# Binding along a strand of a bacterial thioesterase

The surface covered by this binder is mainly one β-strand of a bacterial thioesterase, where hydrophobic and charged side chains lie side by side. The 67-residue minibinder pairs its own first strand with it through backbone hydrogen bonds. All structures and outcomes described here come from computation, not measurement.

Target sequence: MKQKLSCQLKVRSYELDGYGHVNHAVFLHYYEQARVEFLEQRELSFGSLLKEGYIFVIVRAEVDYIKPLCSADIIEITGKIEDTGESSVTLRQEMRKMPSGELVSKGRFVAVFLDRQTKQPTGVANSFRKAFFDL

Starting binder: GRIRYLLIILRPDVDPREVEAFFRSYGLDAEAVERSPGRYAIVAPIDPERQEARVEEAYREYERRFR

Backbone model:
Amino acid sequence: MKQKLSCQLKVRSYELDGYGHVNHAVFLHYYEQARVEFLEQRELSFGSLLKEGYIFVIVRAEVDYIKPLCSADIIEITGKIEDTGESSVTLRQEMRKMPSGELVSKGRFVAVFLDRQTKQPTGVANSFRKAFFDL
Amino acid sequence: GRIRYLLIILRPDVDPREVEAFFRSYGLDAEAVERSPGRYAIVAPIDPERQEARVEEAYREYERRFR
């Protein structure tokens, strides 16, 4: 059975706009932090992939902003691999306010693996395949 | 009832105004936004029920032309 990709974080007071809501750009930062933690949960990092000769970059995102986040909210961000291409991976992420589980945002992120030296698209790193596709 | 935003992260060597105009020619309300010095994304609000097919067509042509 595939492992659940999940992490939690707490909204910080300095991430709020003048109405007490988290700025939408900050949602993207939360999604990125979650991706860093998903890699770490599988013993990977941007640094380890770089040492293997790969750059992992987001090239396209679609984000739904469904409900606002406020000071001290605790969120859970989940993820799953939705699709794969020759050089790409599509990751679906959801953001829920805790403990209620209320959905506040959804995101679909397309990432590409680039060769570190040529900067051209290359195959999905084998370490990534083993960590996320092996089930 | 929610709003979906499409974001396309541009390479540094692509003219953001050219890509902005390209997506606008497909009827998208696209804007080039500088996320950091020299780093641009195209941002567009999307009606997923009415524009999904057009968005995918535009993106395929974008990939062919600009990537």
């Amino acid at each position: 059975m595939k492992q659940k990709l999940s992490c939690q974080l707490k909204v910080r007071s300095y991430e709020l706009d003048g109405y007490g809501h988290v700025n939408h750009a900050v949602f993207l930062h939360y999604y990125e932090q979650a991706r860093v933690e998903f890699l770490e949960q599988r013993e990977l990092s941007f640094g380890s992939l770089l040492k293997e000769g790969y750059i992992f970059v987001i090239v396209r995102a679609e984000v739904d902003y469904i409900k606002p986040l406020c000071s001290a909210d605790i969120i859970e961000i989940t993820g799953k691999i939705e699709d794969t291409g020759e050089s790409s991976v599509t990751l679906r992420q959801e953001m829920r306010k805790m403990p209620s589980g209320e959905l506040v945002s959804k995101g679909r992120f397309v990432a590409v693996f680039l060769d570190r030296q040529t900067k051209q698209p290359t195959g999905v790193a084998n370490s990534f395949r083993k960590a996320f596709f092996d089930l | 009832g929610r709003i979906r935003y499409l974001l396309i992260i541009l390479r540094p060597d692509v003219d953001p105004r050219e890509v902005e105009a390209f997506f606008r020619s497909y009827g998208l309300d696209a804007e080039a936004v500088e996320r950091s010095p020299g780093r641009y994304a195209i941002v567009a609000p999307i009606d997923p029920e009415r524009q999904e097919a057009r968005v995918e067509e535009a993106y395929r042509e974008y990939e062919r032309r600009f990537r």

The target strand runs from Ile58 to Tyr65. Each mutant carries one or more swaps in the binder and is compared with the incumbent, the best design so far, from which it is made.

## 1. I9F

Binder Ile9, in the first strand, touches target Val59 and shares a backbone hydrogen bond with it. What does a larger, aromatic side chain do here?

Prediction: The swap is expected to enhance affinity and joins the incumbent. Phe9 keeps both interactions and also reaches target Ile58 and Arg60, probably burying more surface.

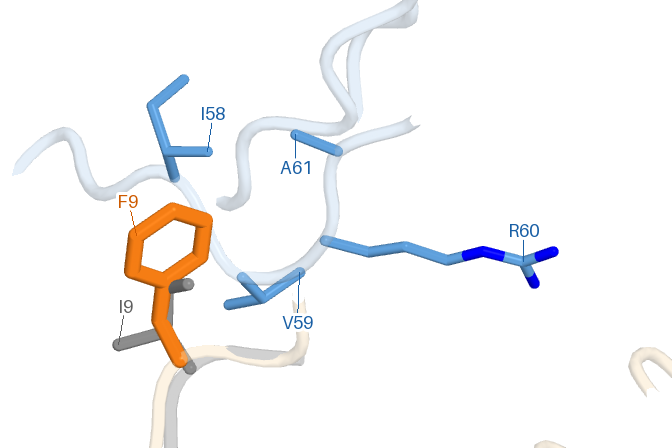
I9F beside target Ile58 to Ala61, with the old side chain gray, the new one orange and target residues blue. Throughout, dashed lines are the polar contacts of just the one model drawn; only those that persist from model to model count as bonds in the text.

## 2. R4Q

Binder Arg4, in the same strand, lies against target Glu62 and Asp64, forming a salt bridge with the latter. How does uncharged glutamine compare?

Prediction: Binding is predicted to be severely impaired. The mutant cannot be placed reliably on the target, suggesting that the positive charge helps anchor it.

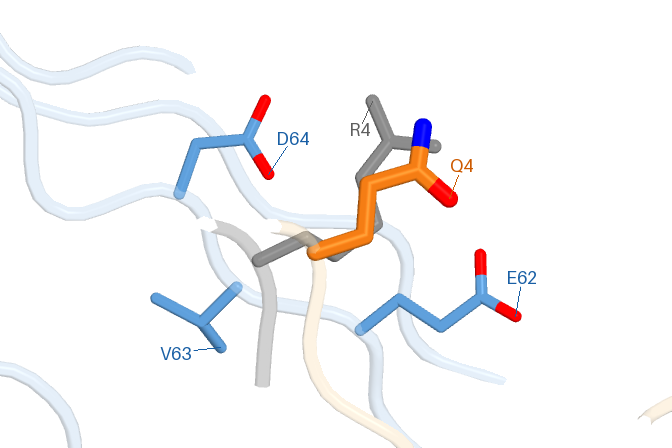
R4Q overlaid on the earlier pose, near target Glu62 and Asp64.

## 3. E56Q

Binder Glu56, in the second helix, forms a salt bridge with target Arg60 but sits near the target's negative Glu62. What follows from removing its charge?

Prediction: This swap is predicted to be deleterious. Gln56 makes no lasting target contact, so the lost attraction seems to outweigh any relief from repulsion.

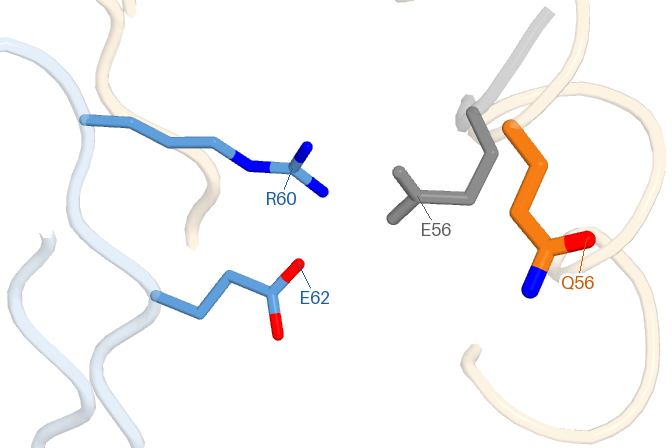
E56Q with target Arg60 and Glu62.

## 4. L6E/Y59W

The binder's Leu6, in the first strand, and Tyr59, in the second helix, both rest against target Arg60. What happens with an acid and a larger ring, respectively?

Prediction: The pair is expected to reduce affinity. Binder Glu6 forms a salt bridge with target Arg60, and binder Trp59 touches target Val59 and Arg60. Repulsion between the new acid and nearby target Glu62 may contribute, but neither swap is isolated.

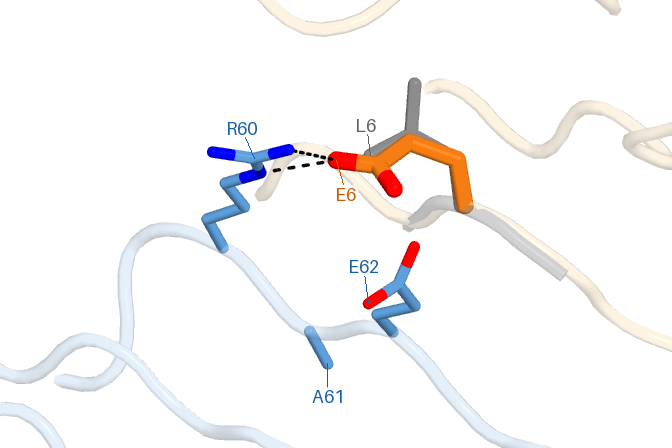
L6E with target Arg60, Ala61 and Glu62.

## 5. I8L/E56D

Binder Ile8, in the first strand, contacts target Arg60, the salt-bridge partner of binder Glu56. How do two conservative swaps fare?

Prediction: Together they are predicted to impair binding. Leu8 still contacts target Arg60, while Asp56 only grazes it. The shorter acid may lack the reach for a salt bridge, although leucine could also matter.

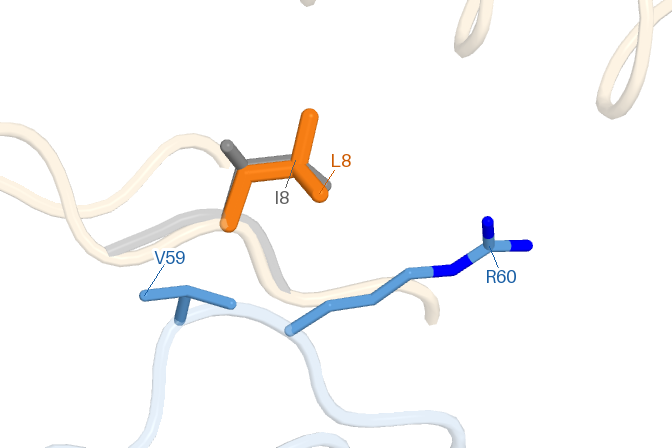
I8L with target Val59 and Arg60.

## 6. L7A/F9H

Binder Leu7 touches target Ala61 and pairs with its backbone, while binder Phe9 covers target Ile58 to Arg60. What do a small side chain and a polar ring bring?

Prediction: A large reduction in affinity is expected. Ala7 keeps only its backbone bond, and His9 gains a hydrogen bond to the backbone of target Ile58 but leaves Arg60. Lost hydrophobic contact at either position could be responsible.

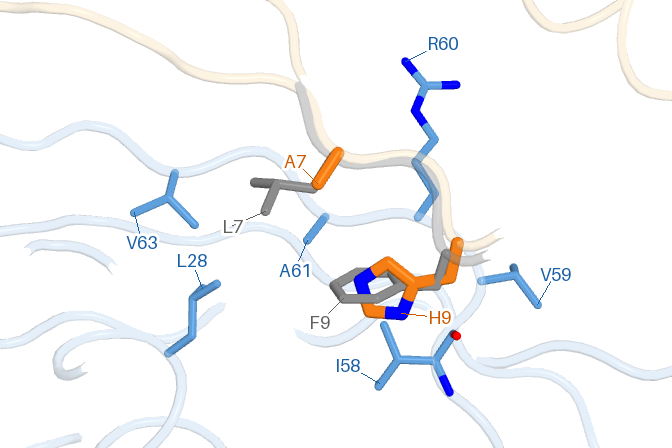
L7A/F9H with target Leu28, Ile58 to Ala61, and Val63.

## 7. Y5K

Binder Tyr5 pairs with the backbone of target Val63 and leans on target Tyr65. How does lysine fare in this strand position?

Prediction: It is predicted to be strongly deleterious. No dependable binding arrangement emerges, perhaps because a charged tip poorly replaces a ring against the target's tyrosine.

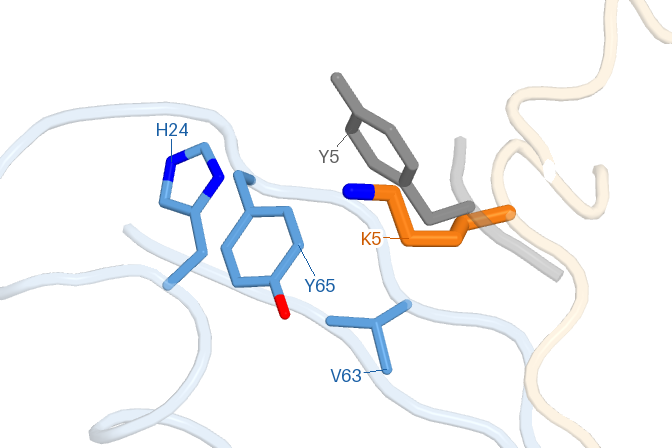
Y5K overlaid on the earlier pose, near target His24, Val63 and Tyr65.

## 8. E56A

Binder Glu56 reaches from its helix to target Arg60. What if it is trimmed to alanine?

Prediction: The swap is expected to reduce affinity sharply. Ala56 has no persistent target contact. The missing salt bridge is a likely cause, though the contacts do not explain why alanine fares worse than glutamine.

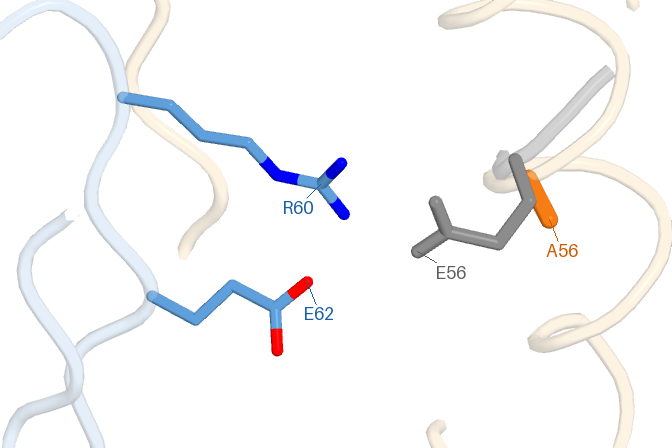
E56A with target Arg60 and Glu62.

## 9. Y59R

Binder Tyr59 lies against target Arg60. What does arginine do at this helix position?

Prediction: It is predicted to impair binding greatly. The binder's placement becomes uncertain, plausibly because the new positive charge repels target Arg60.

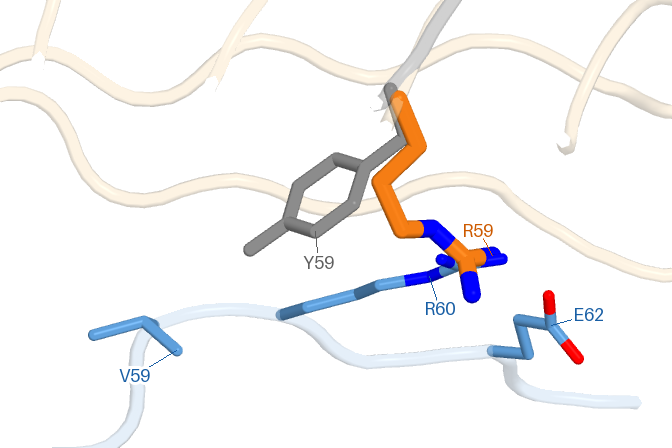
Y59R overlaid on the earlier pose, near target Val59, Arg60 and Glu62.

## 10. Y5M

Binder Tyr5 meets target Tyr65 and bonds to the target backbone at Val63. How does flexible, nonpolar methionine compare?

Prediction: The swap is predicted to be beneficial and is carried forward. Met5 has the same partners, so the contacts offer no clear explanation; its flexibility may allow a closer fit.

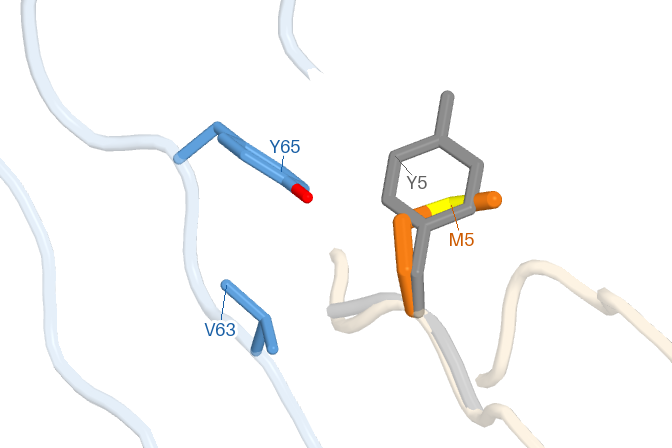
Y5M with target Val63 and Tyr65.

## 11. F9P

Binder Phe9 spans target Ile58 to Arg60, with a backbone hydrogen bond to Val59. What is the effect of proline?

Prediction: Reduced affinity is expected. Pro9 touches only target Val59 and loses the hydrogen bond, while the binder's Leu6, Leu7 and Ile8 lose side-chain contacts. Proline has no amide hydrogen and probably disturbs the strand pairing.

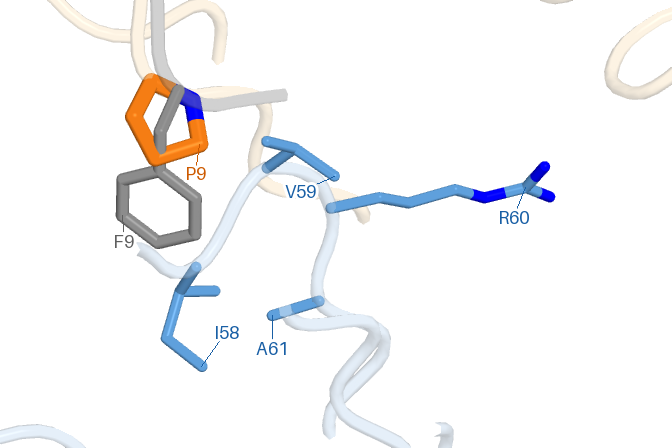
F9P with target Ile58 to Ala61.

## 12. R35L

Binder Arg35, in the second strand, only brushes target Leu28 and His29. What happens when it becomes leucine?

Prediction: The change is predicted to be highly deleterious. Leu35 makes no consistent target contact. Losing such light contacts hardly explains so large an effect; the arginine might support the binder's own fold.

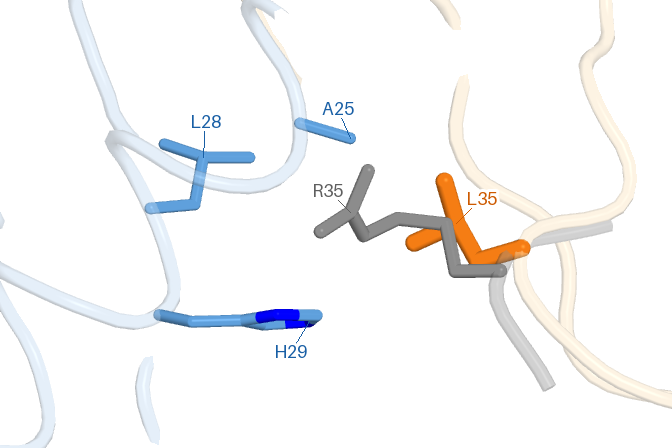
R35L with target Ala25, Leu28 and His29.

## 13. M5T/E56Y

Binder Met5 rests on target Tyr65, and binder Glu56 pairs with target Arg60. How do threonine and tyrosine serve in their places?

Prediction: This mutant is expected to reduce affinity greatly, and no reliable complex emerges. It shortens a nonpolar side chain and removes a salt-bridging charge, and either could contribute.

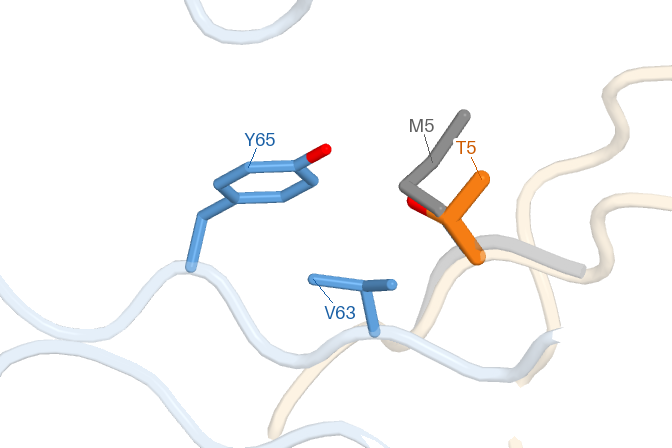
M5T overlaid on the earlier pose, near target Val63 and Tyr65.

## 14. R4M/F9L

In the incumbent, binder Arg4 forms salt bridges with both target Glu62 and Asp64, and binder Phe9 covers target Ile58 to Arg60. What do two nonpolar chains do instead?

Prediction: They are predicted to impair binding severely. The bound arrangement is uncertain. Loss of the charge would fit R4Q, but leucine's share cannot be separated.

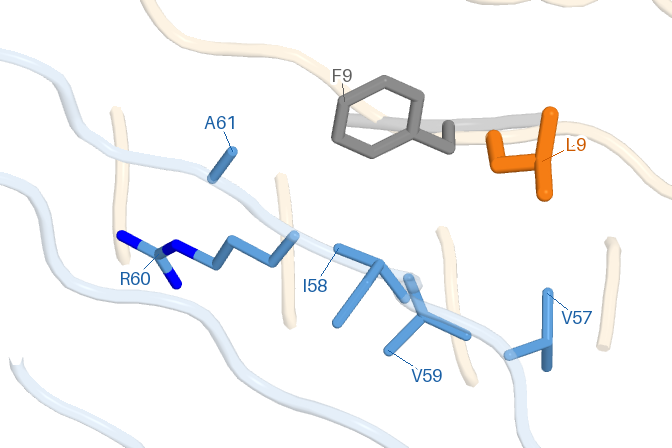
F9L with target Val57 to Ala61.

## 15. R4F

Binder Arg4 offers target Glu62 and Asp64 both contact surface and charge. How does an aromatic ring compare?

Prediction: A strongly deleterious effect is predicted, with no trustworthy placement of the binder. Bulk apparently cannot replace positive charge beside these acids.

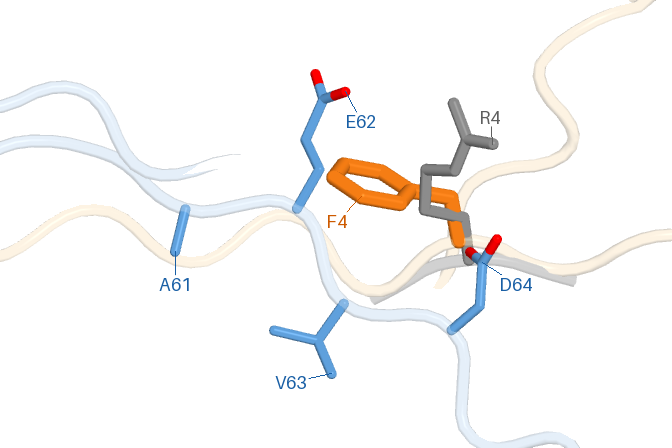
R4F overlaid on the earlier pose, near target Ala61 to Asp64.

## 16. R2W/L7F

Binder Arg2, in a loop, has no stable target contact in the incumbent, and binder Leu7 touches target Ala61. What comes of making both aromatic?

Prediction: The pair is predicted to improve binding, and both swaps enter the incumbent. Trp2 lies on target Asp64 and Ile66, while Phe7 keeps its interactions with target Ala61 and adds Leu28 and Val63. Binder Arg4 loses its close packing against target Asp64 but retains that salt bridge. Broader nonpolar contact probably helps, though neither swap can be credited alone.

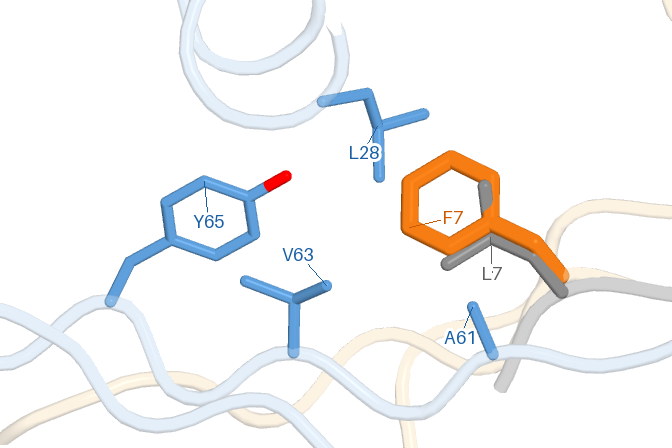
L7F with target Leu28, Ala61, Val63 and Tyr65.

## 17. M5L

Binder Met5 contacts target Tyr65 and pairs with the backbone of target Val63. What does branched leucine do?

Prediction: The swap is predicted to be about neutral, so methionine stays. Leu5 keeps those interactions and adds target His24, and binder Ile3 gains contacts with target His24 and Tyr65. Extra contacts evidently need not raise predicted affinity.

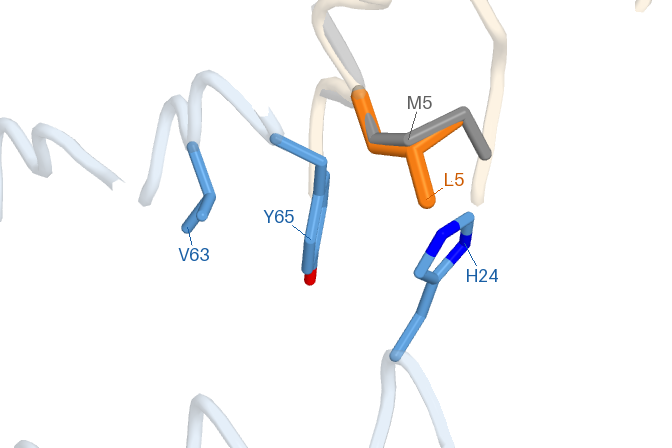
M5L with target His24, Val63 and Tyr65.

## 18. E56Q

Binder Glu56 still bridges to target Arg60, near target Glu62. How does glutamine fare now that the incumbent carries Trp2, Met5 and Phe7?

Prediction: It is again expected to reduce affinity. Gln56 holds no lasting target contact, suggesting that the salt bridge still matters despite gains elsewhere.

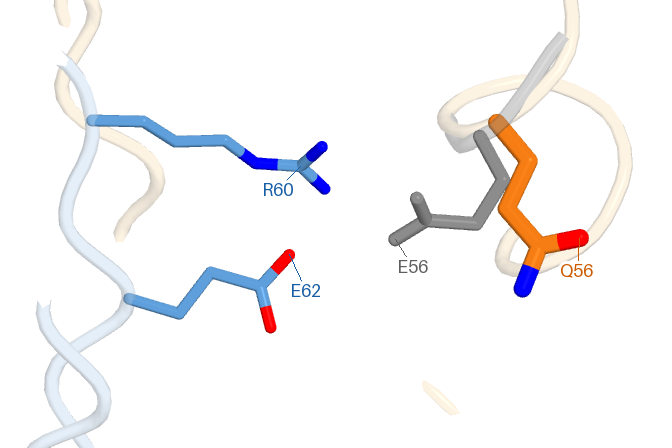
E56Q with target Arg60 and Glu62.

## What the target asks of a binder

The best design overall is mutant 16, carrying R2W/Y5M/L7F/I9F. It is predicted to bind far better than the starting design, and its interface is modelled with confidence.

Final binder: GWIRMLFIFLRPDVDPREVEAFFRSYGLDAEAVERSPGRYAIVAPIDPERQEARVEEAYREYERRFR

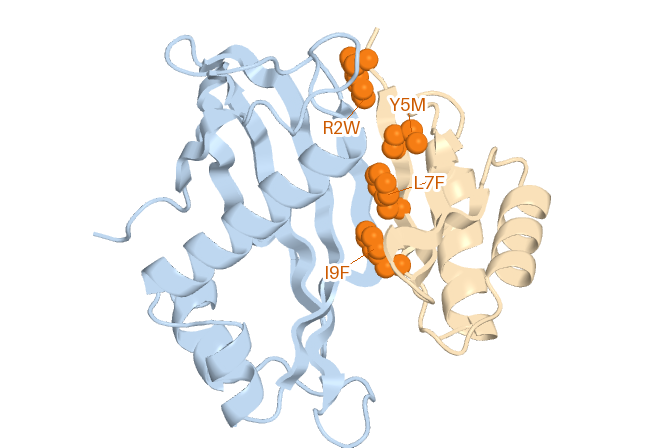
The final complex, with the target pale blue, the binder pale orange and side chains that differ from the start as orange spheres.

The predictions favor an unbroken binder strand whose positions 3, 5, 7 and 9 hydrogen-bond to the backbones of target Tyr65, Val63, Ala61 and Val59. Along it they favor large nonpolar side chains: phenylalanine at 9, methionine or leucine at 5, and phenylalanine at 7 together with tryptophan at loop position 2.

They also favor two charge pairs, binder Arg4 with target Asp64 and binder Glu56 with target Arg60, the latter arginine flanked by the binder's Leu6, Ile8, Phe9 and Tyr59. Binder Arg35 appears worth keeping, for unclear reasons. In the binder, the predictions argue against removing the charge at 4 or 56, placing a positive charge at 5 or 59, and interrupting the strand with proline at 9.